# Mutating a nanobody against a Flavobacteriaceae DUF2147 protein

The surface covered by the nanobody was a stretch of tyrosine-rich β-strands and adjoining loops, with charged residues at its edges, on a DUF2147 domain-containing protein from Flavobacteriaceae. Every structure described here, and every gain, loss or tie in binding, was a computational estimate rather than a measurement.

Target sequence: MKQLLLTFLCLITLISCAQNNDEIVGTWTVKNQYYEAEYEVVEYKGKFFGKIHYYNDGKNEYKGNNEKKDYFLTDVEKKGKKYINGKMYLPGGSYYEVIFTLKNKDKLEALMTVEGQPYKETWKRKKKK

Starting nanobody: QVQLVQSGGGLVQAGGSLRLSCAASVRISDFGSVGWYRQAPGKQRELVADITVYGKTDYADSGKGRFTISRDNAKNTVYLQMNRLKPEDTAVYYCHARYWGSPGLEAWGQGTQVTVSS

This is the structural model for those sequences.
């Protein structure tokens, strides 16, 4: 009876440890003809938020502070295979609505609505080396 | 669509001053940069000055020391103060704005003529 309970507790702990990361969580890079950036997506209270690690568009260069909770991306919710209801903030406080689709483990498509028009952008998972 | 509406150009004698204004239809603080380009007849459009969302300014050598860019976020307006104007400053001046990050959109004003006579 005691050894069966201990075996069960170990299985529960292993399952709990394996459950901590949604696939959208992690560090993502963007590089196109307009700018390059590195974003970090985190989970907080069942929603997803994004921080800027780095941004450079040739005129602005910004390096984020990991100790601050200032998120440029907020309130993303997982719904099936999509991540909906995201707000992607601009420096002045306006935001785009954004929907993410995880195309594979390394490729995240952002669909942004800017003044009523759709724009797509690909975020690539930062490779660990 | 973002609209940039310019004002303040015209004819001025050499040594005079002009102030160009550019009003935006959206929050100007949402752009990564706002600024001014100019194009003289037969020449390519060139940067005059810009200002980033965080306040960093960049001036072309031709206007450095004579031109000052500033912005008023409450009025959604960017200004170019041009002092000690020279005949070679004669051009059409264009307001320009570029969004922060994605999707890399930019907008141009309609252009305003500045003519500097000797």
């Amino acid at each position: 009876m005691k050894q069966l309970l201990l075996t069960f507790l170990c299985l529960i702990t292993l399952i709990s440890c394996a459950q901590n990361n949604d696939e959208i969580v992690g560090t993502w890079t963007v590089k196109n003809q307009y700018y390059e950036a590195e974003y970090e997506v985190v989970e907080y209270k069942g929603k997803f938020f994004g921080k800027i690690h780095y941004y450079n568009d040739g005129k602005n260069e910004y390096k984020g502070n990991n100790e601050k909770k200032d998120y440029f991306l907020t309130d993303v919710e997982k719904k099936g295979k999509k991540y909906i209801n995201g707000k992607m903030y601009l420096p002045g406080g306006s935001y785009y609505e954004v929907i993410f689709t995880l195309k594979n483990k390394d490729k995240l498509e952002a669909l942004m609505t800017v003044e009523g028009q759709p724009y797509k952008e690909t975020w690539k998972r930062k490779k660990k080396k | 669509q973002v609209q940039l509406v310019q004002s303040g150009g015209g004819l001025v004698q050499a040594g005079g001053s002009l102030r160009l204004s550019c009003a935006a239809s959206v929050r100007i603080s949402d752009f990564g940069s706002v600024g001014w380009y100019r194009q003289a007849p037969g020449k390519q459009r060139e940067l005059v000055a810009d200002i980033t969302v965080y306040g960093k300014t960049d001036y072309a050598d031709s206007g450095k020391g004579r031109f000052t860019i500033s912005r008023d976020n409450a009025k959604n307006t960017v200004y170019l103060q041009m002092n000690r104007l020279k005949p070679e400053d004669t051009a059409v001046y264009y307001c320009h704005a570029r969004y922060w990050g994605s999707p890399g959109l930019e907008a141009w004003g309609q252009g305003t003529q500045v003519t500097v006579s000797s």

Numbering was sequential along each chain, following no antibody scheme. Initially, the nanobody's CDR1 met the target's L90–S94 segment, CDR2 lay against target K59, N60 and P91, and CDR3 reached across the strands. Each mutant was made from, and compared with, the best design so far, termed the working design.

## 1. S33T and S102G

The nanobody with S33T and S102G was predicted to bind about as avidly as the starting design, which was retained. In CDR1, threonine only grazed target K59, as serine had. In CDR3, glycine gave up the serine's packing on target Y35 and M112 and its hydrogen bonds to Y96 and E121. Binder P103 settled against M112, perhaps compensating.

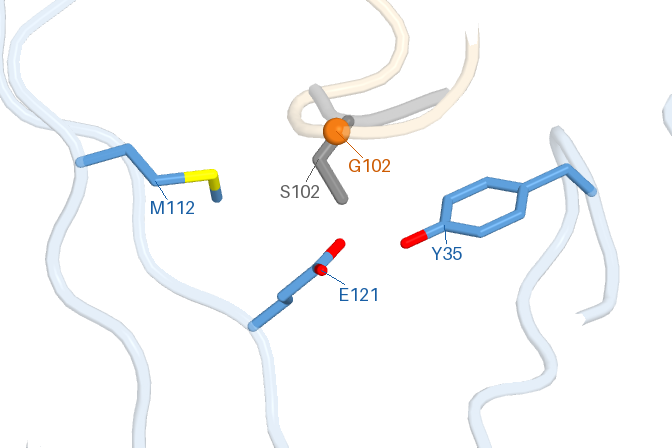
S102G beside target Y35, M112 and E121, with the old side chain in gray, the new in orange and target residues in blue. Each close-up shows one of several predicted models, with close polar atoms joined by dashes; the text follows the consensus of the predictions, so the two can differ.

## 2. D50N, V53I and G101Y

With D50N, V53I and G101Y, the mutant was expected to fall far behind the working design. It could not be docked reliably, so only the old contacts offered clues. Asparagine removed the charge that CDR2 had paired with target K59, isoleucine enlarged the residue touching target P91, and tyrosine may have crowded a CDR3 backbone that had hydrogen-bonded to target Y55.

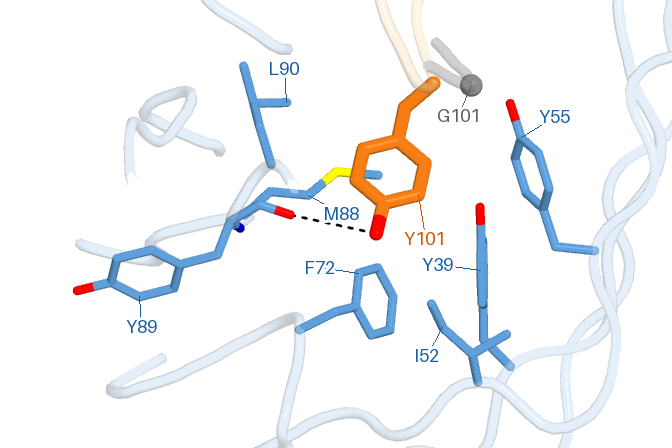
G101Y amid target I52, Y55, M88 and L90.

## 3. V26I and R27K

Introduced into CDR1, V26I and R27K left predicted affinity essentially conserved, and neither was adopted. Lysine reproduced the arginine's hydrogen bond to the backbone of target G92, suggesting that either long, basic donor could serve. Isoleucine lost only a marginal contact with target E115, while binder Y99 gained packing on target Y96.

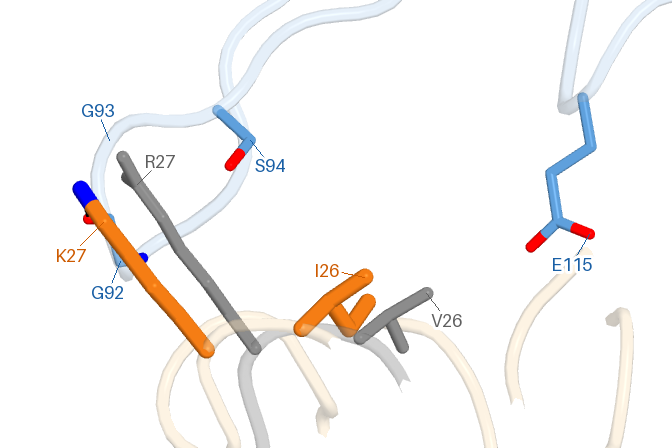
R27K and V26I near target G92, G93, S94 and E115.

## 4. R27S, P103I and L105I

The nanobody with R27S, P103I and L105I was predicted to bind far less avidly than the working design. Its position on the target was uncertain. Serine was probably too short to reach target G92, and the β-branched isoleucines may have reshaped CDR3 where proline and leucine had rested on target V114 and Y119.

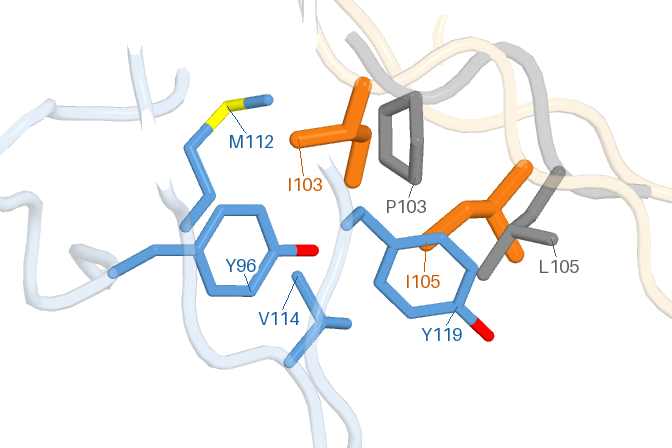
P103I and L105I with target Y96, M112, V114 and Y119.

## 5. R27K, D50R and Y99K

Once R27K, D50R and Y99K were made, the working design remained the better predicted binder. No dependable complex emerged. R27K had been tolerated earlier, which pointed to the other mutations: arginine put a positive charge opposite target K59, and lysine replaced the CDR3 tyrosine that had hydrogen-bonded to target E115.

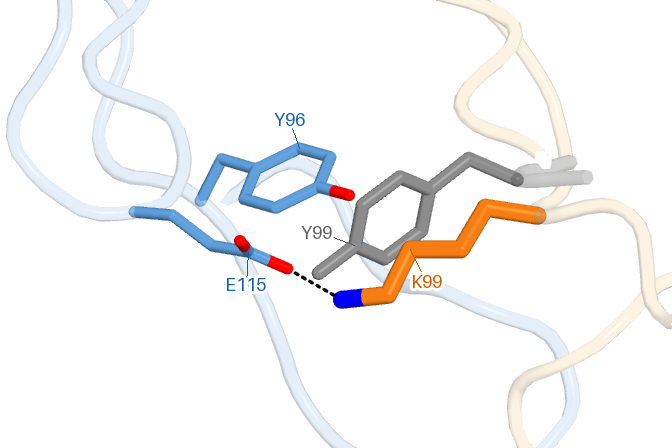
Y99K near target Y96 and E115.

## 6. S33E and R98N

Together, S33E and R98N severely compromised predicted affinity. The binding geometry was unresolved, but R98 in CDR3 had hydrogen-bonded to the backbone of target Y34 and D57, a span that asparagine probably could not cover. Glutamate may also have been repelled by target D57, despite the nearby K59.

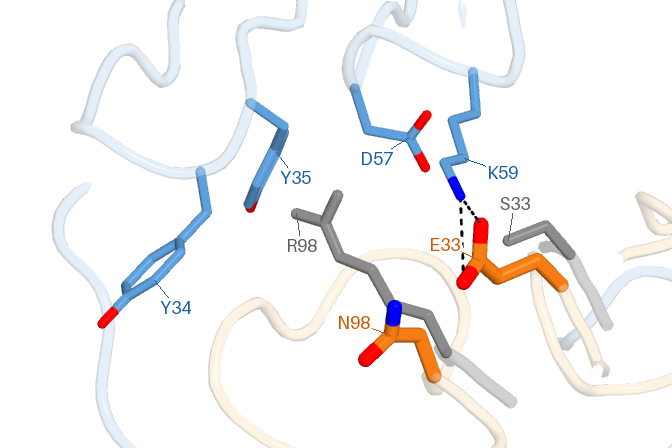
S33E and R98N with target Y34, Y35, D57 and K59.

## 7. S33Y and S102A

The nanobody with S33Y and S102A was predicted to bind more avidly, and became the working design. Tyrosine packed against target D57 and K59, apparently filling space that serine had left open. Alanine lost the hydrogen bond to target E121, but kept the packing on Y35 and M112, and its backbone bonded to Y35 as well as Y96. Binder W100 also gained contact with target Y62. Either mutation could have supplied the benefit.

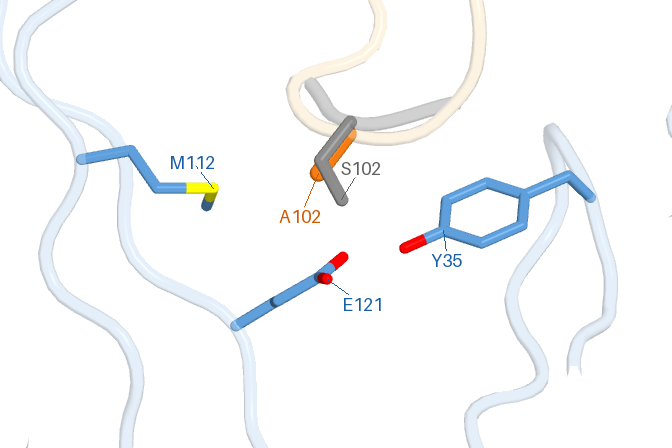
S102A beside target Y35, M112 and E121.

## 8. Y54F and D58N

With Y54F and D58N in CDR2, the mutant was expected to outperform the working design, and replaced it. Phenylalanine packed on target N60, which tyrosine had only brushed, whereas asparagine surrendered a salt bridge to target K59. CDR3 also shifted: G101 took over the backbone bond to target Y35, A102 left M112, and P103 moved from Y119 towards Y34. These exchanges did not clearly explain the gain.

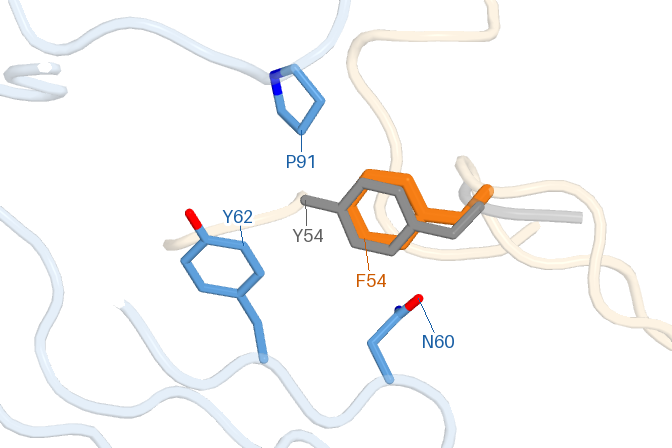
Y54F near target N60, Y62 and P91.

## 9. Y33R and L105Y

Introducing Y33R and L105Y sharply reduced predicted affinity. Arginine formed a salt bridge with target D57, but placed a positive charge against K59, on which binder D50 no longer packed. Tyrosine covered target V114 and Y119 as leucine had, while binder G101 lost its bond to target Y35. The new ion pair apparently could not offset these disturbances.

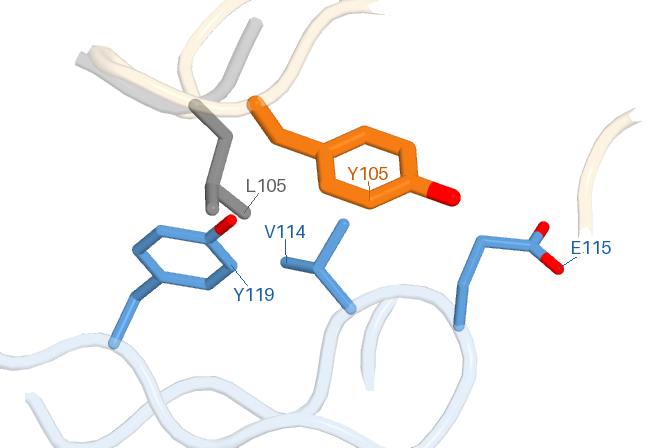
L105Y with target V114, E115 and Y119.

## 10. Y33E and W100V

The nanobody with Y33E and W100V was predicted to bind much less avidly than the working design. Glutamate paired with target K59 but no longer packed on D57. Valine retained target Y55 and P91, yet could not reach N60 and Y62 as the broad indole had. Losing aromatic surface at both sites plausibly outweighed the added salt bridge.

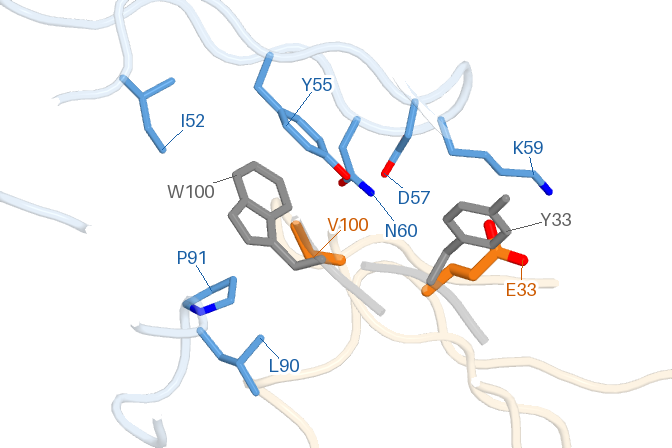
W100V and Y33E with target Y55, D57, K59, N60 and P91.

## 11. S29N, D30R and D50S

After S29N, D30R and D50S, the working design was still the better predicted binder by a wide margin. Arginine kept the aspartate's hydrogen bond to target S94 and added a salt bridge to E115. However, binder positions 27 and 29 both lost their hydrogen bonds to target G92, and serine at 50 abandoned the salt bridge to K59. CDR1 and CDR2 thus seemed to loosen together.

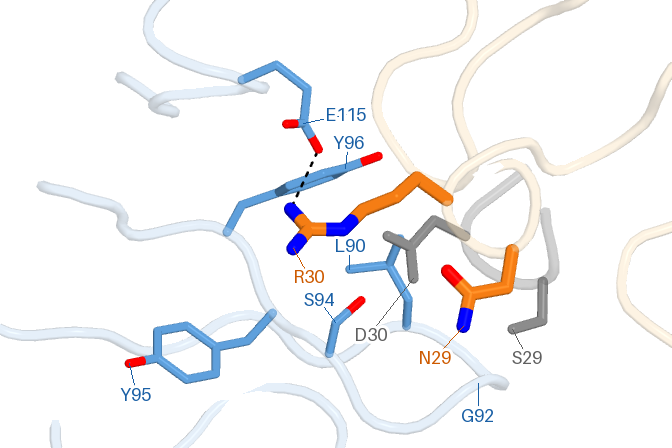
D30R and S29N near target L90, G92, S94, Y96 and E115.

## 12. F54Y, P103G and L105V

In combination, F54Y, P103G and L105V improved predicted affinity, and all were carried forward. The contacts did not account for this, since they became sparser. The restored tyrosine only skimmed target N60, glycine largely relinquished the proline's packing on target Y34 and Y35, and valine kept Y119 but not V114. A smaller, more flexible CDR3 may have seated with less strain.

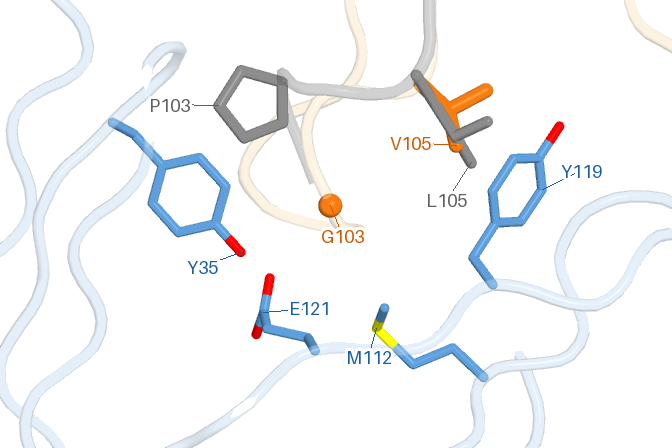
P103G and L105V near target Y35, M112, Y119 and E121, with the old binder laid onto the new pose.

## 13. D30N and Y33S

The nanobody with D30N and Y33S was predicted to bind far less avidly than the working design. Asparagine still bonded to target S94 and reached E115, but lost the aspartate's hydrogen bonds to the G92 and G93 backbone. Binder R27 and S29 also released G92, suggesting that the carboxylate had organized this part of CDR1. Serine, meanwhile, forfeited the ring's packing on target D57 and K59.

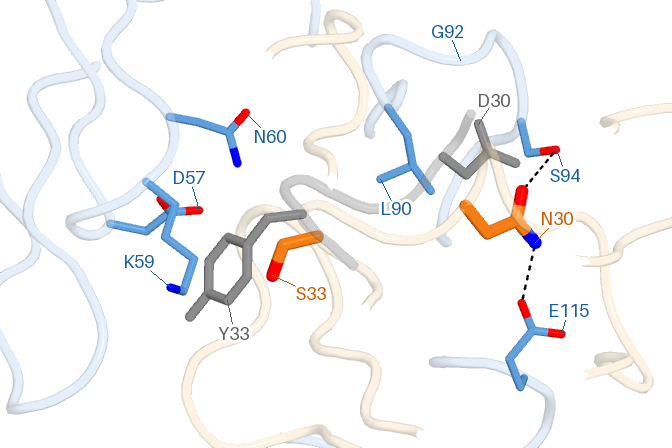
D30N and Y33S with target D57, K59, L90, G92, S94 and E115.

## 14. D30R and G32T

With D30R and G32T, the mutant was expected to be heavily outperformed by the working design. Arginine again paired with target E115, and again CDR1 lost its hydrogen bonds to G92. Threonine kept the glycine's backbone bond to target N60 and added side-chain bonds to D57 and N60, but binder Y33 came away from D57. The new polar contacts seemingly came at the expense of the loop's fit.

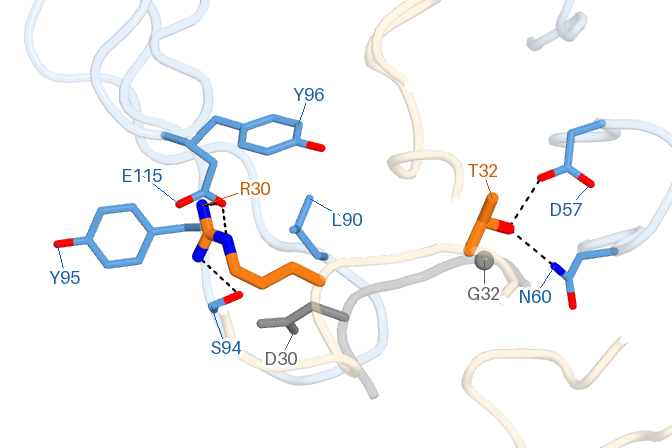
D30R and G32T with target D57, N60, L90, S94 and E115.

## 15. G32Y and Y54H

Introduced together, G32Y and Y54H greatly lowered predicted affinity. No trustworthy binding mode was obtained. A ring at position 32 may have obstructed the backbone's close approach to target N60, whereas histidine replaced a residue only lightly engaged with it. Their contributions could not be separated.

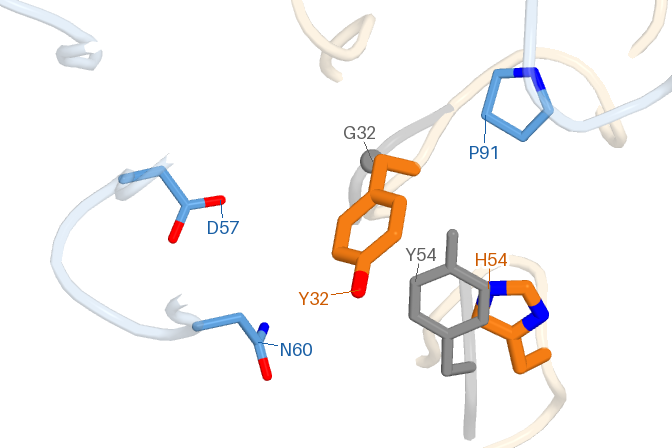
G32Y and Y54H near target D57, N60 and P91.

## The resulting design and the target's preferences

Mutant 12 was the best design overall, with a confidently modelled interface and far stronger predicted binding than the start. It carried S33Y, D58N, S102A, P103G and L105V.

Final nanobody: QVQLVQSGGGLVQAGGSLRLSCAASVRISDFGYVGWYRQAPGKQRELVADITVYGKTNYADSGKGRFTISRDNAKNTVYLQMNRLKPEDTAVYYCHARYWGAGGVEAWGQGTQVTVSS

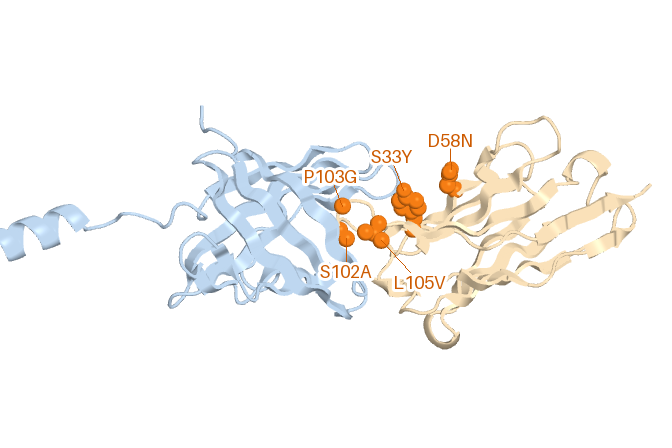
The whole final complex, with the target in pale blue, the binder in pale orange and side chains differing from the start as orange spheres.

Because mutations were always combined, preferences at single positions remained inferences. In CDR1, the predictions favored aspartate at 30, S29 and a long basic residue at 27 to hold the target's G92–S94 segment, with glycine at 32 against target N60 and tyrosine at 33 over D57 and K59. In CDR2, they favored an acidic residue at 50 opposite target K59. In CDR3, they favored keeping R98 and Y99, tryptophan at 100 across target Y55, N60, Y62 and P91, and small residues at 101–103 and 105 along the strands.

The predictions disfavored added bulk at binder positions 32 and 101, charge at 33, and replacement of D30, D50 or W100. New salt bridges did not rescue any mutant that had lost established packing or backbone hydrogen bonds.